The target is a Tox-ART-HYD1 domain-containing protein from Blattoidea, or possibly one domain of it.

Target sequence: MVMLYHYTSSDGCFGIISEGFIRSSKDTTRDAMLGQGVYLTSPPPWTDGKKIVMNNWDGQSESVFLDKLDHINYFIAFDSRYLHFVRKASGPRDVWMVPYDIDLDKVPHSIHMRGSNVTVAESLGYL

Starting binder sequence: DEYDESDKDFLIEFIKDFIKYIKDNGSGSPLSKKEFEELMSEVPGMSEEELFKVLKELIRIIKKR

Predicted starting complex, target first:
Amino acid sequence: MVMLYHYTSSDGCFGIISEGFIRSSKDTTRDAMLGQGVYLTSPPPWTDGKKIVMNNWDGQSESVFLDKLDHINYFIAFDSRYLHFVRKASGPRDVWMVPYDIDLDKVPHSIHMRGSNVTVAESLGYL
Amino acid sequence: DEYDESDKDFLIEFIKDFIKYIKDNGSGSPLSKKEFEELMSEVPGMSEEELFKVLKELIRIIKKR
Repeated sequence: MVMLYHYTSSDGCFGIISEGFIRSSKDTTRDAMLGQGVYLTSPPPWTDGKKIVMNNWDGQSESVFLDKLDHINYFIAFDSRYLHFVRKASGPRDVWMVPYDIDLDKVPHSIHMRGSNVTVAESLGYL
Repeated sequence: DEYDESDKDFLIEFIKDFIKYIKDNGSGSPLSKKEFEELMSEVPGMSEEELFKVLKELIRIIKKR
């Protein structure tokens, strides 16, 4: 069992809550190593934020790091056992992917603010 | 259950931002401007139990649109 995280901004988080889905990335330039899908990572939320940013935005300078910190303020946590067809990329980056939009009404999850012990949402119907 | 005071402050901030998000996006909002303002003013004084009740209702509202 591996815990996997989708890190996001506040607007991203509220949009995900509103729609009930995490939509697939179609960007093939930097983050689409495994093709079209929802990208996840295993570094937990107590990981140094610079390490999370550098893992998620490979090749970025330190000055871009500060601009990306807002993009890891929130995360959705998953138990990989409930993510069908999840794949891990080979190589130095911690990159995982599912080849579909994640329907939050069908997959056990929890939603959190990074730096807090408080769970702000979870999948009550799946637990 | 007891929460750390800093954890309660994070929850308050999240709820305030969530209320603003719902108000700003407008779509399917069940609350009047007065109701948003009243809720926003009340949130900092709520207990942890009350905060989680508010949060659950906000999530229900946004999902039911």

None of these binders has been made or tested, so every structure and binding effect is a prediction.

Round 1 applies p.Phe14Tyr/p.Phe52Leu/p.Ile62Met to the starting design, the first incumbent. Binder Phe14, in helix 1, rests against target Phe14, Tyr74 and Val120. In helix 3, Phe52 grazes target Val118 and Thr119, and Ile62 meets target Ile17 and Ser18. Following these mutations, the binder is predicted to bind less tightly. No reliable pose emerges. A hydroxyl may be hard to accommodate at the largely nonpolar site around position 14, but any of the three could be responsible.

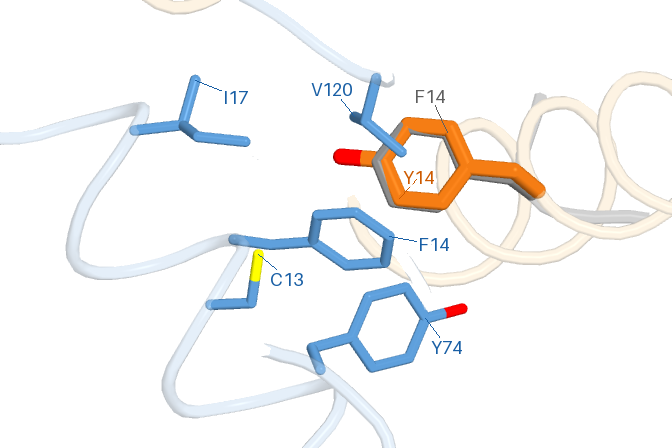
The p.Phe14Tyr site near target Phe14, Ile17, Tyr74 and Val120, with the old side chain gray, the new one orange and target residues blue. Each close-up shows one of several predicted models, with close polar atoms joined by dashes; some don't hold up in repeat predictions, and the text doesn't count them.

Round 2 tests p.Tyr21Phe, at a helix 1 residue lying against target Phe14. For this variant, we would expect binding on par with the incumbent's. The new ring keeps that contact, suggesting that the hydroxyl adds little.

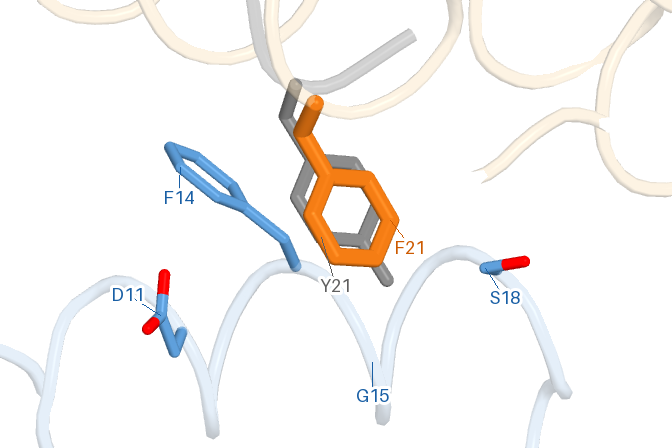
The p.Tyr21Phe site with target Asp11, Phe14, Gly15 and Ser18.

Round 3 combines p.Asp7Thr/p.Phe10Asp/p.Ile59Leu. In helix 1, Asp7 touches target Asn117 and Val118 and hydrogen-bonds to the Asn117 backbone, while Phe10 covers target Met113 and Ser116. In helix 3, Ile59 skims target Ile17, Val120 and Ala121. The set leaves predicted binding essentially unchanged. Thr7 loses the hydrogen bond, Asp10 retains Met113, and Leu59 settles against Ile17 and Val120, so losses and gains may cancel.

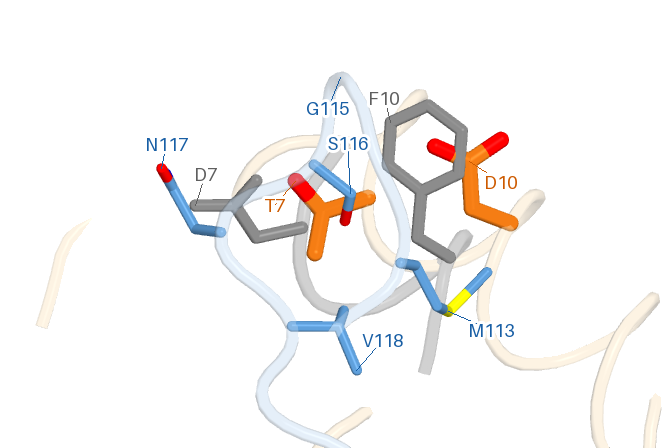
Mutations p.Asp7Thr/p.Phe10Asp beside target Met113, Ser116, Asn117 and Val118.

Round 4 brings p.Phe14Leu/p.Phe18Glu/p.Tyr21Asn, replacing helix 1 aromatics that all touch target Phe14. Introduced together, they are a predicted setback for binding. The binder finds no dependable placement, plausibly because charged and polar side chains make poor partners for the target's ring.

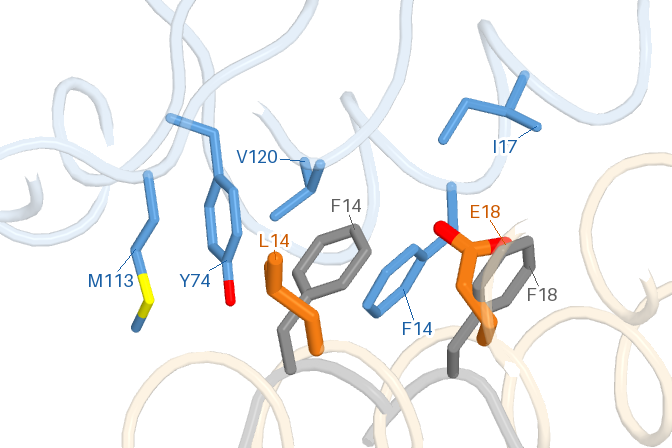
Mutations p.Phe14Leu/p.Phe18Glu laid onto the earlier pose, near target Phe14, Ile17, Tyr74 and Val120.

Round 5 makes p.Tyr21Met/p.Phe52Ser/p.Ile62His, at the binder residues facing target Phe14, Val118/Thr119 and Ile17/Ser18, respectively. This variant is computed to bind less tightly than the incumbent. Its pose is also uncertain. Losing a ring at 21 or adding polarity to helix 3 could each disrupt nonpolar packing.

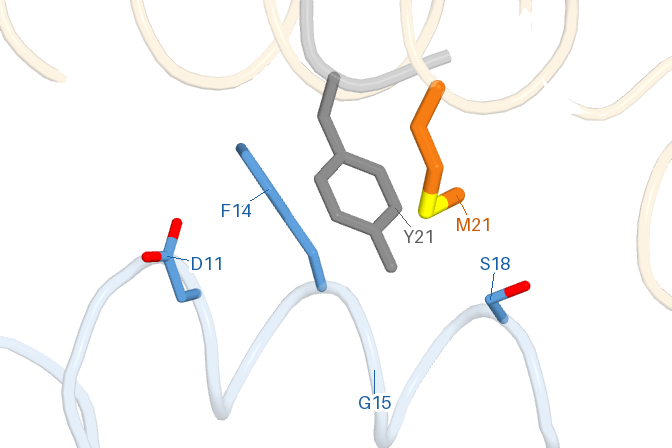
The p.Tyr21Met site with target Asp11, Phe14, Gly15 and Ser18.

Round 6 pairs p.Glu13Gln/p.Leu55Met. Glu13, in helix 1, has no lasting target contact, and Leu55, in helix 3, touches target Val120. The models flag a likely large affinity gain, and the variant becomes the incumbent. Gln13 lies against target Met113, and Met55 spans Val118 and Val120. Binder Asp17 gains contact with target Ser10 and a hydrogen bond to Tyr74, although binder Asp7 and Phe14 lose their packing with Asn117 and Tyr74, respectively. A neutral amide may suit Met113 better than a charge, and flexible methionine may fit the valines better, but their shares cannot be separated.

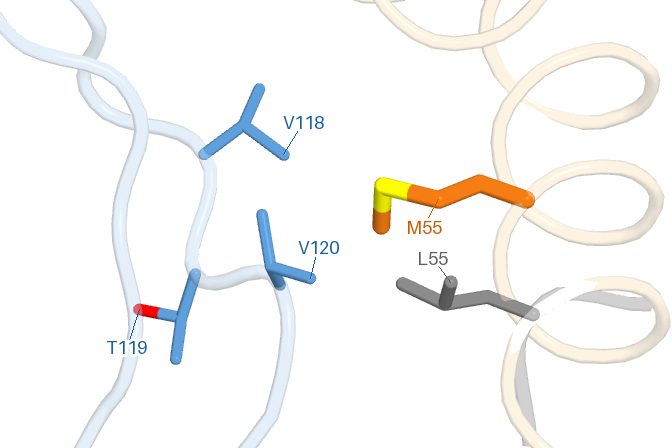
The p.Leu55Met site beside target Val118, Thr119 and Val120.

Round 7 introduces p.Asp7Ser/p.Asp17Arg/p.Lys63Arg. Asp7 touches target Val118; Asp17, in helix 1, meets target Ser10 and Phe14 and hydrogen-bonds to Tyr74; Lys63, in helix 3, rests on target Ile17. With these mutations, the binder is expected to hold less tightly. Ser7 only brushes Val118, Arg17 trades the Tyr74 bond for one to Ser10, and Arg63 bonds to the Ile17 backbone and forms a salt bridge with target Asp105. The pose shifts and binder Gln13 leaves Met113, so the new polar links may come at the expense of fit.

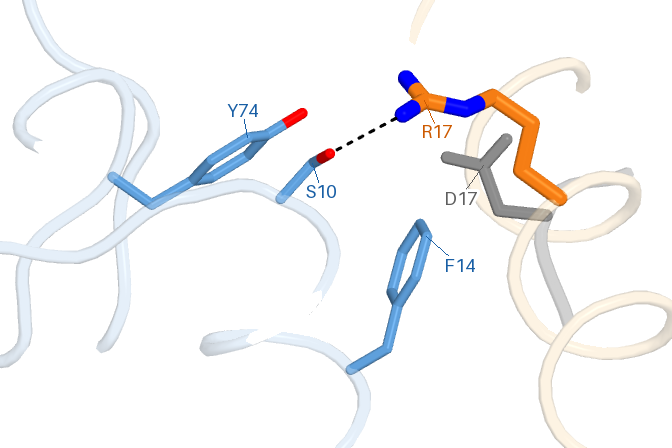
The p.Asp17Arg site with target Ser10, Phe14 and Tyr74, the old binder laid onto the new pose.

Round 8 tests p.Phe14Ala/p.Lys20Glu, both in helix 1. Binder Phe14 contacts target Phe14, Met113 and Val120, and Lys20 forms a salt bridge with target Asp11. For this variant, we would expect far weaker binding than the incumbent's. Ala14 scarcely reaches the target, Glu20 makes no lasting contact, and binder Met55 loses Val118. The pair probably hollows out the interface while putting an acid near an acid.

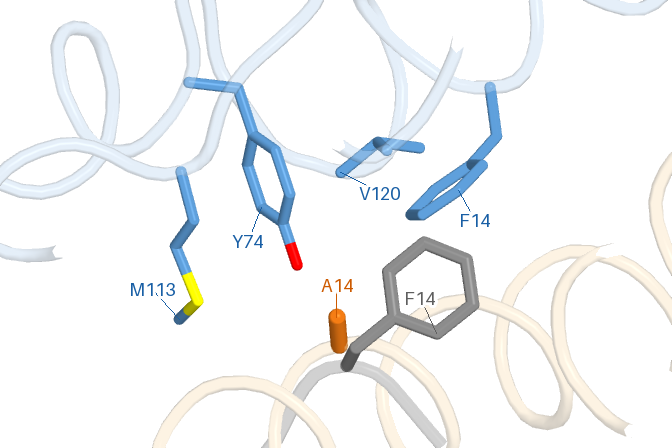
The p.Phe14Ala site with target Phe14, Tyr74, Met113 and Val120.

Round 9 applies p.Leu11Met/p.Gln13Gly/p.Lys20Ile to helix 1 residues that engage target Val118, Met113 and Asp11, respectively. The combination weakens predicted binding. Met11 keeps Val118, but Gly13 and Ile20 lose their partners. Those losses are plausible causes, and glycine may also loosen the helix.

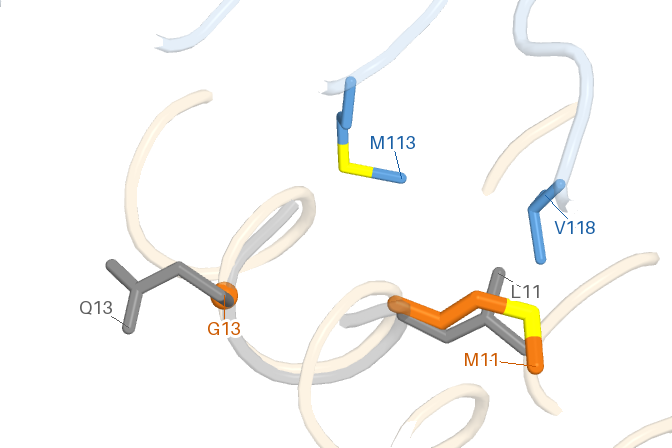
Mutations p.Leu11Met/p.Gln13Gly beside target Met113 and Val118.

Round 10 makes p.Asp24Lys in helix 1, where the aspartate sits close to the similarly charged target Asp11. Introduced alone, it is a predicted improvement for binding and joins the incumbent. Lys24 forms a salt bridge with Asp11, so repulsion apparently becomes attraction. The binder's C-terminal Lys64 and Arg65 also gain hydrogen bonds to the backbones of target Ser18 and Ile17.

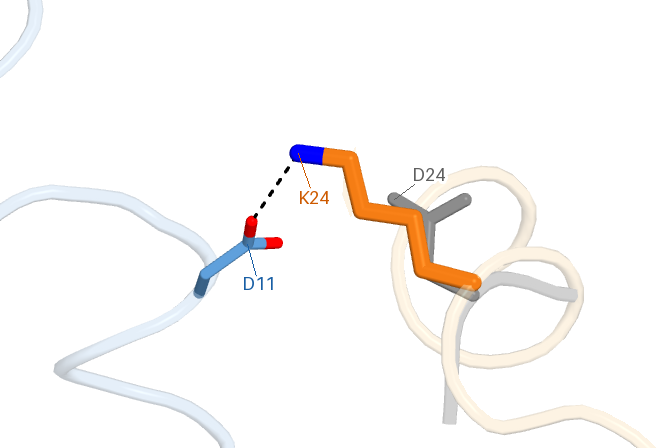
The p.Asp24Lys site facing target Asp11.

Round 11 combines p.Phe10Asp/p.Phe14Ile/p.Phe18Met. Binder Phe10 covers target Met113, Gly115 and Ser116, binder Phe14 meets target Phe14 and Val120, and Phe18 also touches target Phe14. This variant is computed to bind more tightly and takes over as incumbent. Asp10 hydrogen-bonds to Ser116, Ile14 nestles among Met113, Val118 and Val120, and Met18 preserves the ring contact, though the bonds from binder Lys56 and Lys64 lapse. Position 14 may need nonpolar bulk without needing a ring. No single mutation earns the credit, and Asp10 also appears in neutral round 3.

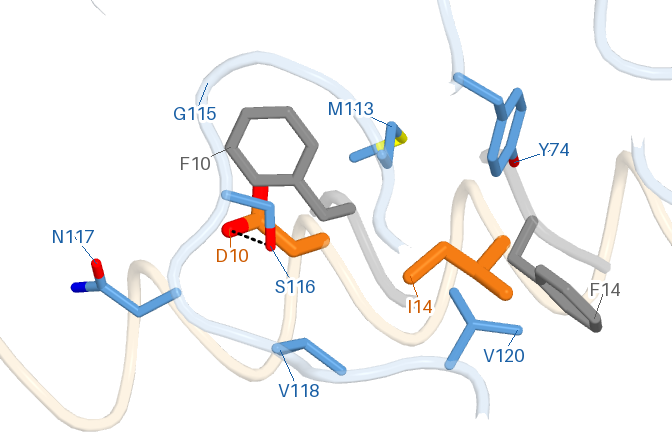
Mutations p.Phe10Asp/p.Phe14Ile near target Met113, Ser116, Val118 and Val120.

Round 12 pairs p.Asp7Thr/p.Tyr21Phe. Asp7 touches target Val118, and Tyr21 lies over target Phe14 and Gly15. The models flag probably no change in affinity. Thr7 loosens the Val118 contact, while Phe21 keeps its partners and adds target Ser18, so small effects could be offsetting.

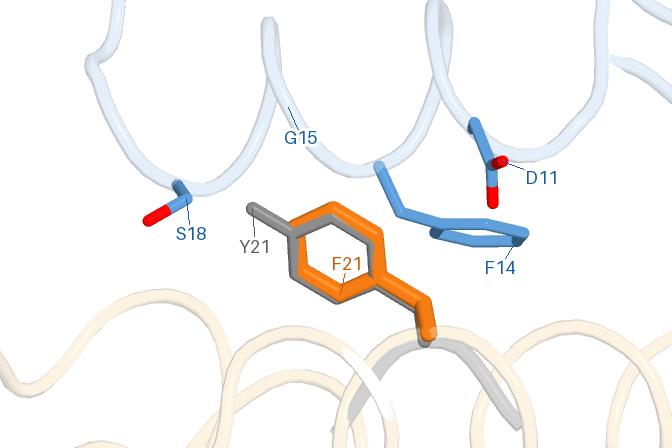
The p.Tyr21Phe site with target Asp11, Phe14, Gly15 and Ser18.

Round 13 isolates p.Tyr21Phe, again replacing the ring over target Phe14 and Gly15. Following this mutation, the binder is predicted to bind about as tightly as the incumbent. Phe21 again reaches Ser18 without evident benefit, implying that Thr7 costs little in round 12.

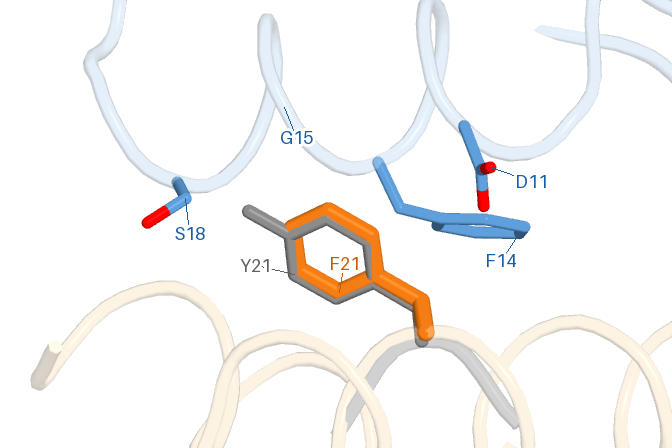
The lone p.Tyr21Phe mutation beside target Phe14, Gly15 and Ser18.

Round 14 introduces p.Asp17Arg/p.Phe52Leu. Asp17 touches target Ser10 and hydrogen-bonds to Tyr74, while Phe52 now has no lasting target contact. We would expect binding comparable to the incumbent's. Arg17 bonds to Ser10 and leans on target Phe14, perhaps replacing what Tyr74 offered, and Leu52 stays clear. Arginine at 17 therefore seems insufficient to explain round 7.

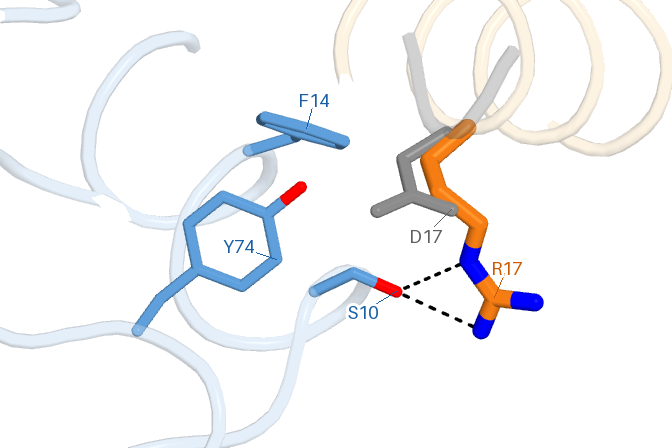
The p.Asp17Arg site with target Ser10, Phe14 and Tyr74.

Round 15 applies p.Asn25Ala/p.Phe36Leu/p.Arg65Met. Neither Asn25 in helix 1 nor Phe36 in helix 2 steadily touches the target, and terminal Arg65 now only grazes target Ser18. The set strengthens predicted binding and is carried forward. Ala25 and Leu36 stay off the interface and Met65 still just brushes Ser18, so contacts do not explain the gain. An effect on the binder's own fold is possible.

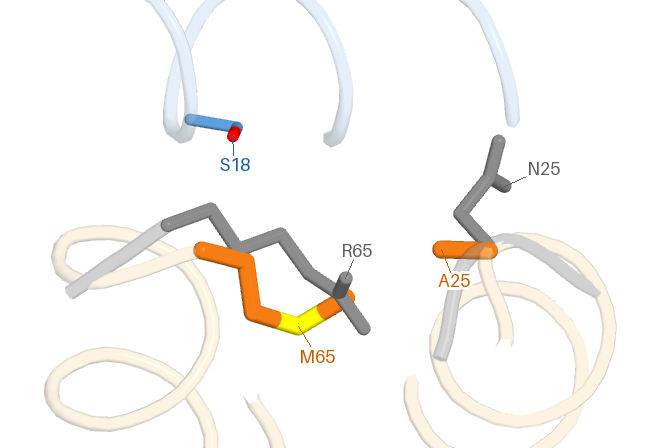
Mutations p.Arg65Met/p.Asn25Ala, with target Ser18 drawn.

Round 16 tests p.Gln13Phe/p.Tyr21Phe. Gln13 rests on target Met113, and Tyr21 on target Phe14 and Gly15. Together they are a neutral change for predicted binding. Both new rings keep those partners, though binder Asp17 loses target Phe14 and Ile59 loses Val120. Either an amide or a ring seems able to cover Met113.

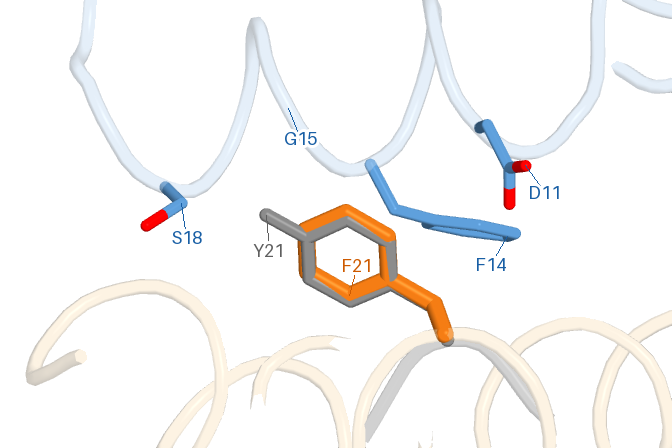
The p.Tyr21Phe site with target Asp11, Phe14, Gly15 and Ser18.

Round 17 makes p.Ser6Gln, at a helix 1 position without lasting target contact. The variant is computed to bind about as tightly as the incumbent. Gln6 does not engage the target either, which probably explains the indifference.

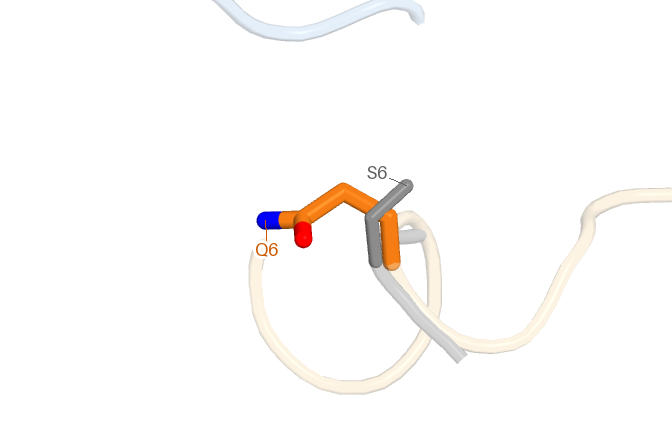
The p.Ser6Gln site, with no target residue near enough to draw.

The best design is the round 15 incumbent, which carries the mutations of rounds 6, 10, 11 and 15. It has a confidently modelled interface and is predicted to bind far better than the start.

Final binder sequence: DEYDESDKDDLIQIIKDMIKYIKKAGSGSPLSKKELEELMSEVPGMSEEELFKVMKELIRIIKKM

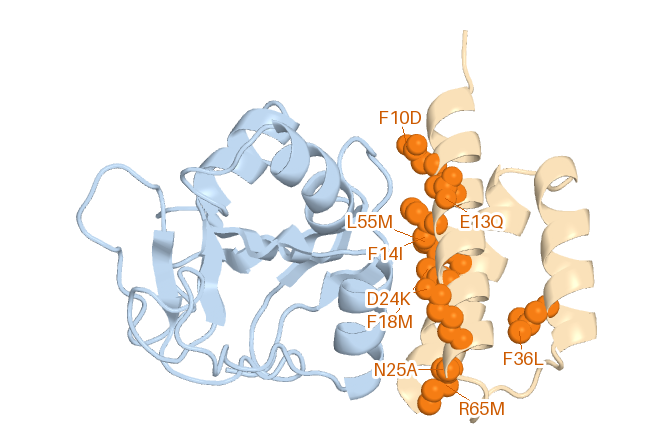
The final complex, with the target pale blue, the binder pale orange and side chains differing from the start as orange spheres.

The predictions favor nonpolar cover for target Met113, Val118 and Val120, supplied by binder Leu11, Ile14, Met55 and Ile59. Target Phe14 suits hydrophobic neighbors such as binder Met18, Ile62 and either aromatic tried at 21, with Ile62 and Lys63 also covering target Ile17. Around this core, the models favor an uncharged side chain at binder 13 that reaches Met113, and accept Asp10 bonding to target Ser116 and Asp17 to Tyr74, or Arg17 to Ser10. The clearest single lesson is a positive charge at binder 24, opposite target Asp11.

The predictions discourage an acid at 24. Less certainly, because these come from combined mutations, they discourage alanine at 14, glycine at 13, removal of Lys20's positive charge, and polar replacements at 18, 21 or 62. Nonpolar character alone may not suffice at 14, since leucine appears there in a weaker variant and isoleucine in a stronger one, each with different companions.